# Mutating a minibinder against a CHAP domain protein

We begin with a helical minibinder of 83 residues that had no well-defined predicted position on its target, a CHAP domain-containing protein from Actinomycetes.

Target sequence: MALVGTAAAAVSVFPAVTTATPVADAAPALVQQAPAALPAAADPADGTAEGAVEWFKSKQGDTSYEGLCEKAVENAWGTTGVWPSAIAHWQGAVDAGKAHEGDTNPPKGAFVYWNISQYGHVGIADGNGGFYSSGIDGAIGHQDSLSYFGDYLGWSDPQVPAGL

Starting binder: QRRRRRPATPEQRRVLEEFLALARELQARGELDTLTLETVRDIFEGSGVFSAIRAELLAMLWIQRDDPDEFEESFLRWIAYLN

Here is the predicted structure of the unmutated complex.
């Protein structure tokens, strides 16, 4: 994107689409943020909470995770195949003492869970009261409130998912 | 609280190997999508080696992998836990 060295060009607007880009997109080098959306920000799926959120931002609109919410949150943390379902993941977190039942203040990157199907639903907290998950209008999406889905269970510690 | 971890039995490994051979053949033909949740559950339950509950879990693990090698790793980890 450009691009855009020239005032001209017009990369009139950044790709991230919204000016609400986190402040972390800072000065230097100006870095050559361009190529990739640089930044000081974490790389998607790099094993950090920031990377998990960046993974989800990069996937917004992707329909291939429908019915695969656990796959999505594991991929966001850079892994796969740890848990068979959201409910199994929640129960594993409860058993390990890593679950915060009913708490509505998850930190960024935490797994957030709802008991809305026999397999459950899980997403990743955005750090500001909302979350990302599959199943938002048929695709990966974002919502501002955990109450978008019913039967909220709670959250579990933000980390690369650990199995049994 | 901590479960023992017991490796997959020879019979469980044989069923896994047969499944992976099928999956790799389907993958080569671009037909992995025919291994639906129901089909995979029926394969593992029908083997006579896994309970209905274990077959369902394995099928759920399968549909979250679209790579037979990743499934093999998940299978072996979860079966060792469940044994």
């Amino acid at each position: 994107m450009a691009l855009v060295g020239t005032a001209a060009a017009a990369v009139s607007v950044f790709p991230a689409v919204t000016t609400a880009t986190p402040v972390a997109d800072a000065a230097p080098a100006l870095v050559q943020q361009a190529p990739a959306a640089l930044p000081a920000a974490a790389d998607p799926a790099d094993g950090t909470a920031e990377g998990a959120v960046e993974w989800f931002k990069s996937k917004q609109g992707d329909t291939s995770y429908e019915g695969l919410c656990e796959k999505a949150v594991e991929n966001a943390w850079g892994t796969t195949g740890v848990w068979p379902s959201a409910i199994a993941h929640w129960q594993g977190a409860v058993d390990a003492g890593k679950a915060h039942e009913g708490d509505t203040n998850p930190p960024k990157g935490a797994f957030v869970y709802w008991n809305i199907s026999q397999y459950g639903h899980v997403g990743i907290a955005d750090g500001n009261g909302g979350f990302y998950s599959s199943g938002i209008d048929g695709a990966i999406g974002h919502q501002d409130s955990l109450s978008y889905f019913g039967d909220y269970l709670g959250w579990s510690d933000p980390q690369v998912p650990a199995g049994l | 609280q901590r479960r023992r971890r017991r490796p997959a039995t020879p019979e469980q490994r044989r069923v896994l190997e047969e499944f992976l051979a099928l999956a790799r053949e389907l993958q080569a033909r671009g037909e992995l999508d025919t291994l639906t949740l129901e089909t995979v559950r029926d394969i593992f339950e029908g083997s006579g080696v896994f309970s209905a509950i274990r077959a369902e879990l394995l099928a759920m693990l399968w549909i979250q992998r679209d790579d037979p090698d990743e499934f093999e790793e998940s299978f072996l980890r979860w079966i060792a836990y469940l044994n």

Every structure and every effect on binding here was a computer's prediction, and none was measured. Each round mutated the best design so far, which we will call the reference.

## Round 1: L61Y and R77I

Carrying L61Y and R77I, the binder was predicted to bind less well than the start. The mutations put an aromatic ring in helix 3 and removed a positive charge from helix 4. Neither design could be placed reliably, so contacts offered no explanation, and we kept the start.

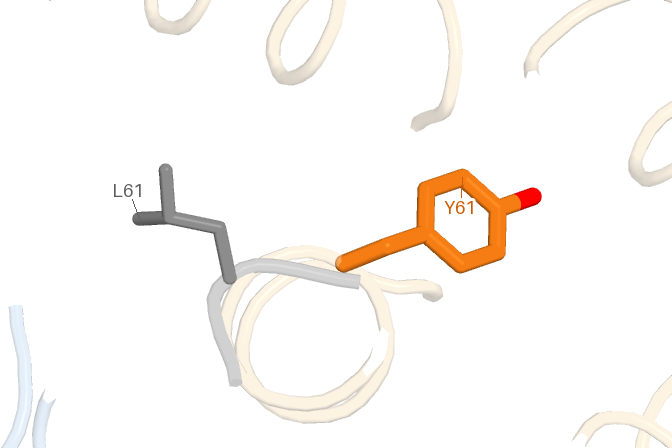
L61Y, with the old binder laid onto the new pose and no target residue close enough to draw; close-ups show old side chains gray, new ones orange and target residues blue. These views use one predicted model apiece and draw its polar contacts as dashes; only those that persist from model to model count as bonds in the text.

## Round 2: R65Q

The R65Q variant was expected to gain affinity. The binder now had a defined position, with Gln65 of helix 3 resting against the target's loop residues Thr80 and Gly81. A shorter, neutral side chain may have suited that loop better than arginine. This became the reference.

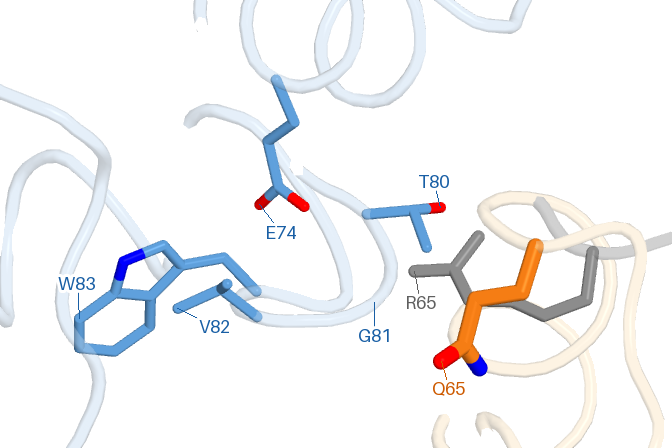
R65Q with target residues Glu74, Thr80, Gly81, Val82 and Trp83.

## Round 3: Q65T and E73R

The model said Q65T with E73R strengthened the interface. Thr65 only grazed the target's Thr80 and Gly81, while the binder's Leu61 gained contact with Gly81. Position 73, in helix 4, reversed its charge without steadily touching the target before or after. We could not separate the two effects, and both mutations went forward.

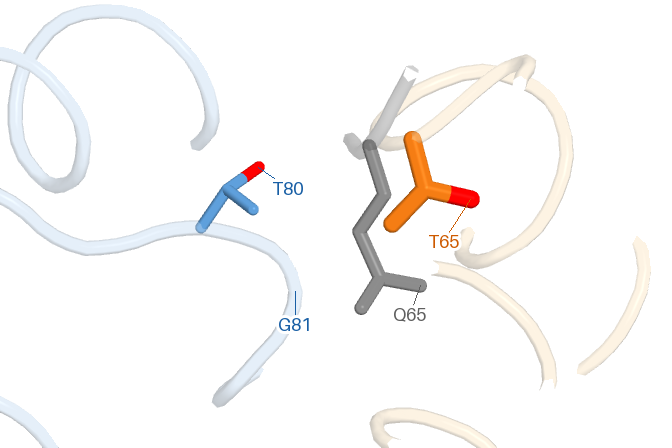
Q65T with target residues Thr80 and Gly81.

## Round 4: L37V and Q64M

With L37V and Q64M, predicted binding was severely impaired, and the pair was dropped. The binder no longer had a reliable placement. Gln64, in helix 3, had lain against the target's Lys71 and hydrogen-bonded to the backbone of its Trp83, a bond methionine is poorly equipped to make. That seemed the likelier cause, since Leu37 in helix 2 had only brushed the target's Tyr119.

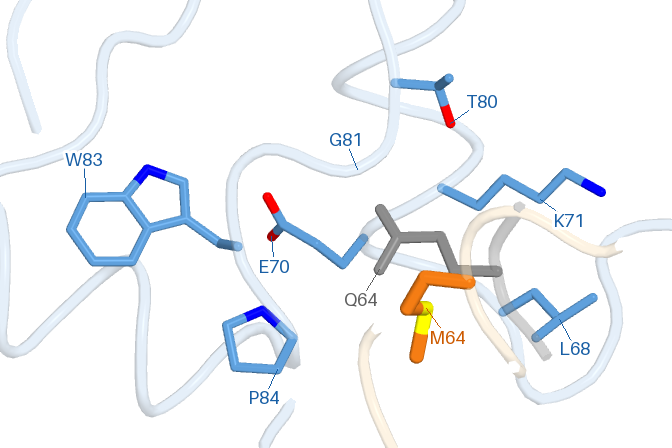
Q64M with target residues including Lys71, Gly81 and Trp83.

## Round 5: T65G

The T65G variant was predicted to lose a great deal of affinity. Its position became uncertain, although Thr65 had made only glancing contact with the target's Thr80 and Gly81. Glycine's flexibility may have loosened the end of helix 3, right beside Gln64. Threonine stayed.

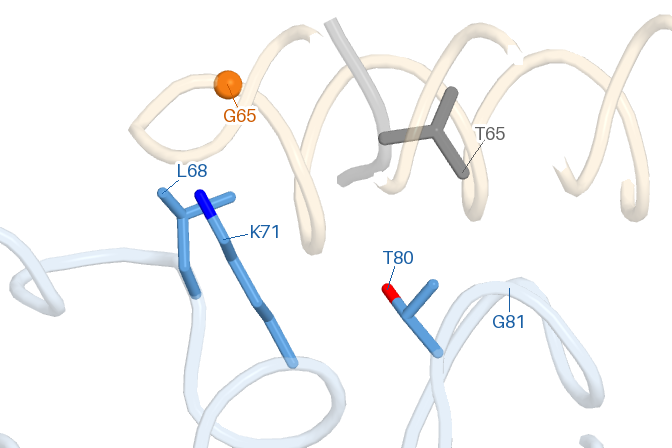
T65G laid onto the earlier pose, with target residues Leu68, Lys71, Thr80 and Gly81.

## Round 6: Y81R

In the model, Y81R left the interface about as strong as before. Tyr81, in helix 4, had leaned on the target's Trp83 and hydrogen-bonded to its Asp95. Arginine kept the Trp83 contact, lost the bond and reached the target's Leu164, while the binder's Leu61 left Gly81. Arginine's long chain perhaps stood in for the ring. The reference kept tyrosine.

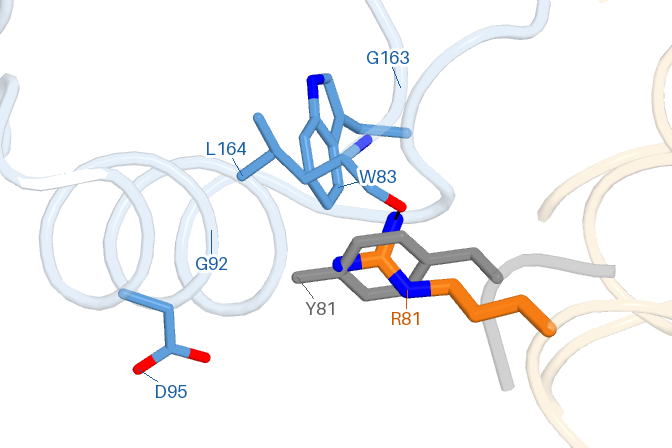
Y81R with target residues including Trp83, Asp95 and Leu164.

## Round 7: E56G and Y81F

Carrying E56G and Y81F, the binder was far poorer in computed binding, and neither was kept. It could no longer be placed with confidence. Each mutation removed a hydrogen-bonding group: Glu56 had bonded to the target's Tyr119, and Tyr81 to its Asp95. Losing the Asp95 bond had been tolerated in the previous round, so suspicion fell more on glycine, which could also have destabilized helix 3.

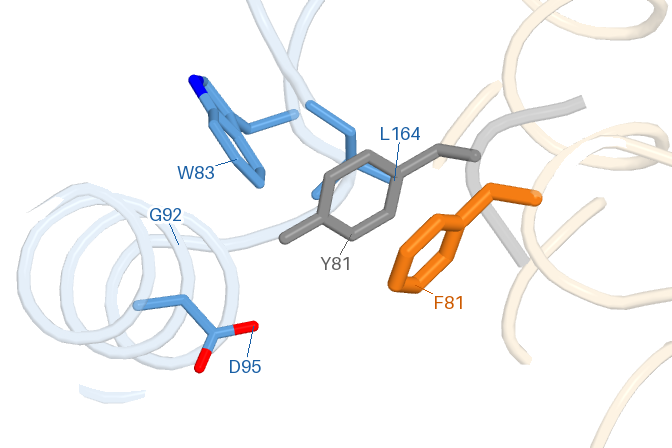
Y81F with target residues Trp83, Gly92, Asp95 and Leu164.

## Round 8: S74N

The S74N variant was expected to lose affinity. Ser74, in helix 4, had nestled against the target's Gly81 and hydrogen-bonded to its backbone. Asparagine kept the bond but lost the close fit. The binder's Leu61 also left Gly81, although Gln64 gained a backbone-to-backbone bond there. The larger side chain probably fitted less snugly against this loop, and serine stayed.

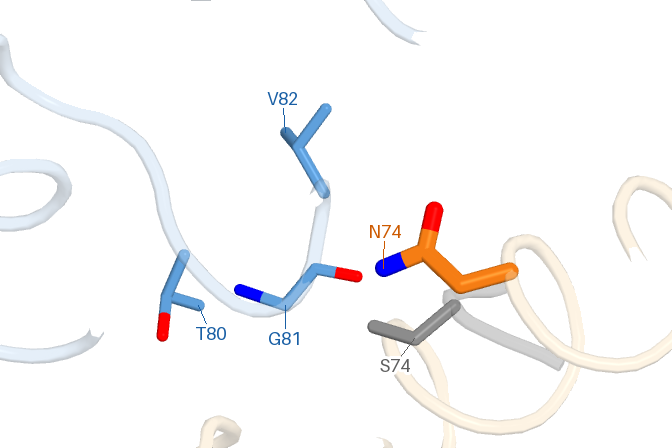
S74N with target residues Thr80, Gly81 and Val82.

## Round 9: Q64N and R77Y

The model said Q64N with R77Y greatly weakened the interface. No dependable placement remained. Asparagine is one carbon shorter than glutamine and may have fallen short of the target's Trp83 backbone. The binder also gave up Arg77, which had hydrogen-bonded to the target's Gly81 backbone and touched its Val82. Either loss could have been responsible, and both mutations were discarded.

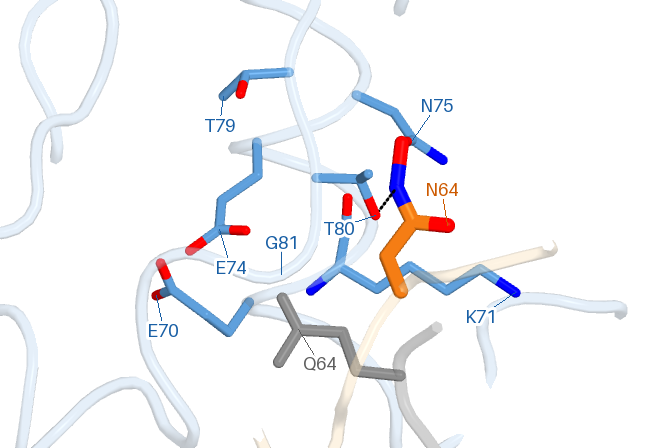
Q64N with target residues including Lys71, Thr80 and Gly81.

## Round 10: L26A and E70D

With L26A and E70D, predicted binding improved, giving us a new reference. Position 26, in helix 1, made no lasting target contact in either form. Position 70, in helix 4, met the target's Thr80 as either glutamate or the shorter aspartate. The contacts did not explain the gain.

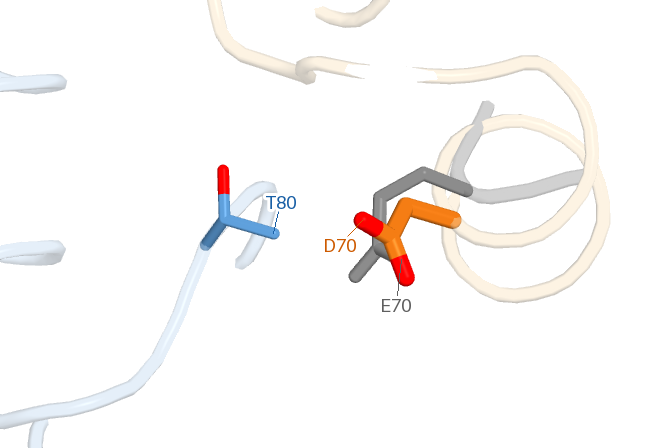
E70D with target residue Thr80.

## Round 11: L61I and Y81V

The variant with L61I and Y81V was computed to lose affinity and was set aside. Ile61 still met the target's Pro84, but Val81 scarcely reached its Leu164, where tyrosine had rested. The binder's Arg77 also lost its bond to the target's Gly81 backbone. Reduced bulk at 81 or altered branching at 61 could have loosened the fit.

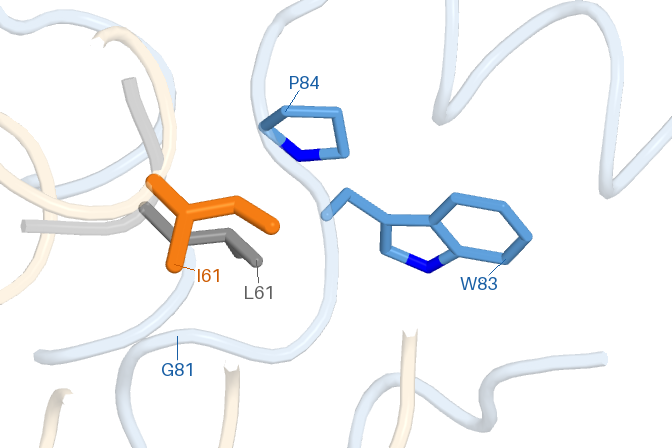
L61I with target residues Gly81, Trp83 and Pro84.

## Round 12: L37K and R73M

According to the model, L37K with R73M weakened the interface sharply. The binder's placement became unreliable, yet Leu37 had only skimmed the target's Tyr119, and Arg73 had no steady partner on the target. Contacts thus explained little, though a charge at 37 might have disturbed the binder's own fold. The reference stood.

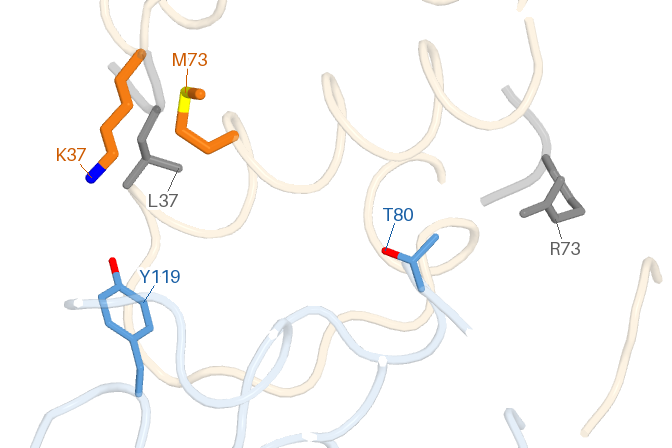
L37K and R73M laid onto the earlier pose, with target residues Thr80 and Tyr119.

## Round 13: R41A and L57Q

Carrying R41A and L57Q, the binder was predicted to bind better, and both went forward. Position 41, in helix 2, had no steady target contact either way, and Gln57 in helix 3 lay against the target's Pro84 as leucine had.

The binder as a whole shifted, however. Gln64 moved a hydrogen bond from the backbone of the target's Lys71 to that of Trp83, and Tyr81 came against that same tryptophan. Asp70 eased away from the target's Thr80, and Arg77 lost its bond to Gly81. The new seating may have brought the gain, but neither mutation could be credited alone.

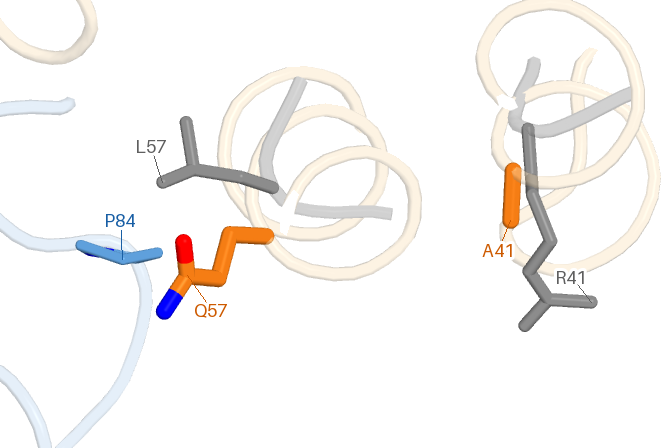
L57Q and R41A with target residue Pro84.

## Round 14: I53K

The I53K variant was expected to keep roughly the reference's affinity. Neither side chain at this helix 3 position consistently reached the target, which may be why the added charge mattered little. Isoleucine stayed.

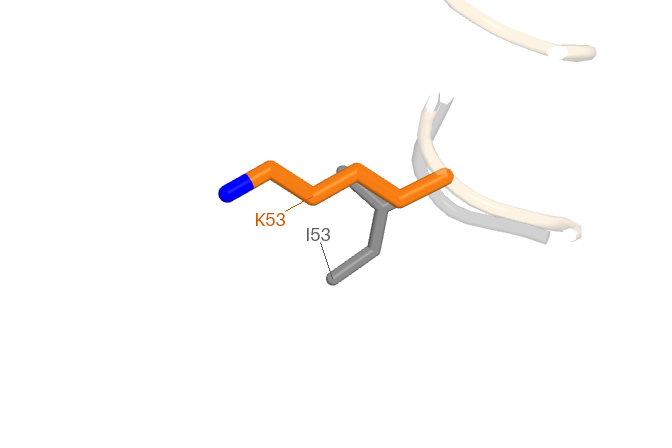
I53K, with no target residue near enough to draw.

## Round 15: D70E

The model said D70E left the strength of the interface essentially intact. The longer glutamate restored fuller contact with the target's Thr80, suggesting that this contact contributed little in the current arrangement. We kept aspartate.

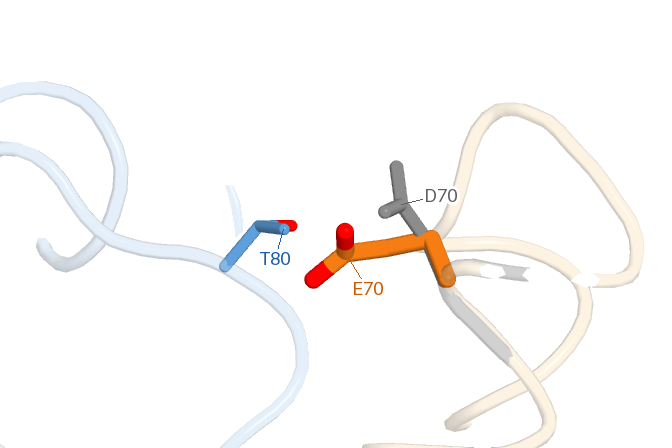
D70E with target residue Thr80.

## Round 16: L61V

With L61V, predicted binding was impaired. Leu61 had spanned the target's Gly81 and Pro84, whereas valine reached only Pro84. The binder's Gln64 picked up contact with the target's Glu70 and a bond to its Lys71 backbone, apparently without compensating. Valine seemed too short, and leucine stayed.

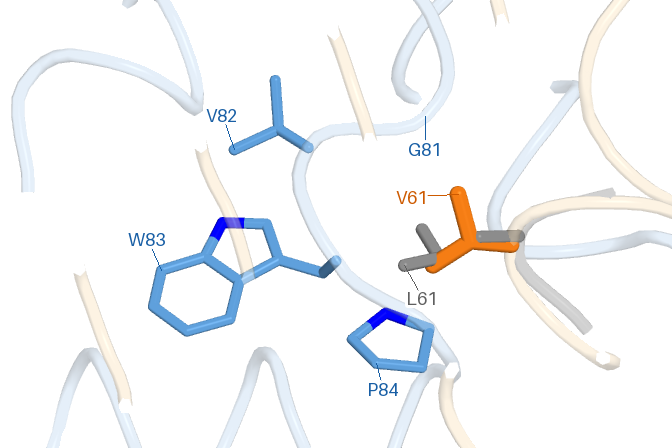
L61V with target residues Gly81, Val82, Trp83 and Pro84.

## Round 17: L61R

The L61R variant was predicted to suffer a large loss of affinity. The binder had no settled position once leucine's contacts with the target's Gly81 and Pro84 were gone. A long, charged side chain presumably suited this uncharged patch poorly, and the reference was unchanged.

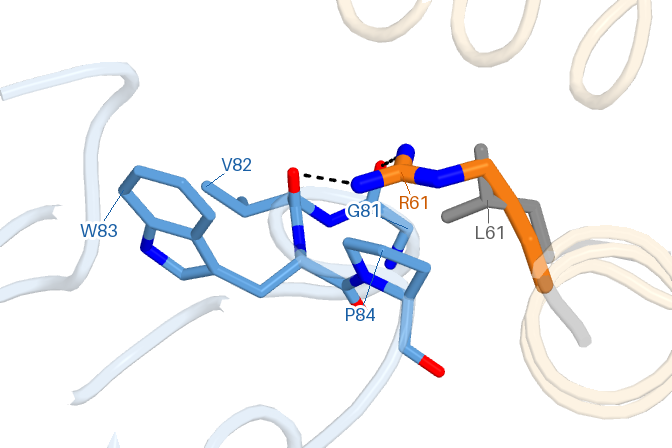
L61R with target residues Gly81, Val82, Trp83 and Pro84.

## Round 18: E56V

In the model, E56V left the interface about equally strong. Valine lost glutamate's hydrogen bond to the target's Tyr119 but still rested against it. The bond therefore looked dispensable here, hinting that any harm from glycine in round 7 came through flexibility or lost packing. Glutamate was retained.

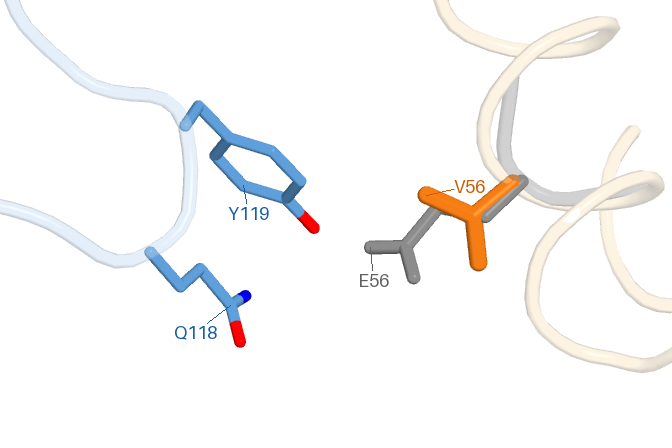
E56V with target residues Gln118 and Tyr119.

## The final design: L26A, R41A, L57Q, R65T, E70D and E73R

The best design was the one from round 13. It was predicted to bind far better than the start, through a confidently modelled interface.

Final binder: QRRRRRPATPEQRRVLEEFLALAREAQARGELDTLTLETVADIFEGSGVFSAIRAEQLAMLWIQTDDPDDFERSFLRWIAYLN

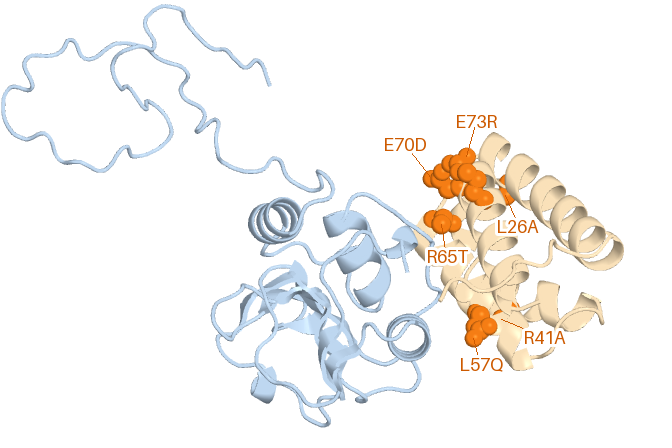
The final complex, with the target pale blue, the binder pale orange and side chains that differ from the start as orange spheres.

So what did this target want? The predictions favored helices 3 and 4 lying against the target's loop from Thr80 to Pro84. At the center, they favored glutamine at binder position 64, hydrogen-bonding to the loop's backbone; leucine at 61, spanning Gly81 and Pro84; and a small hydrogen-bonding serine at 74, close against Gly81.

Around these, the binder's Gln57, Met60 and Trp78 met Pro84, Trp78 and Tyr81 met Trp83, and Arg77 met Val82. Beyond the loop, the binder's Glu56 and Met60 touched Tyr119, Ile63 touched Leu68, and Asp66 formed a salt bridge with Lys71. Binder positions 60, 63, 66 and 78 were never varied, so their preferences remained open.

The predictions tolerated valine at 56, lysine at 53, either acid at 70, and arginine at 81. They disfavored a shorter or charged residue at 61, glycine at 65 and the larger asparagine at 74. Replacing Gln64, Arg77 or Leu37 also looked risky, although that evidence came only from paired mutations.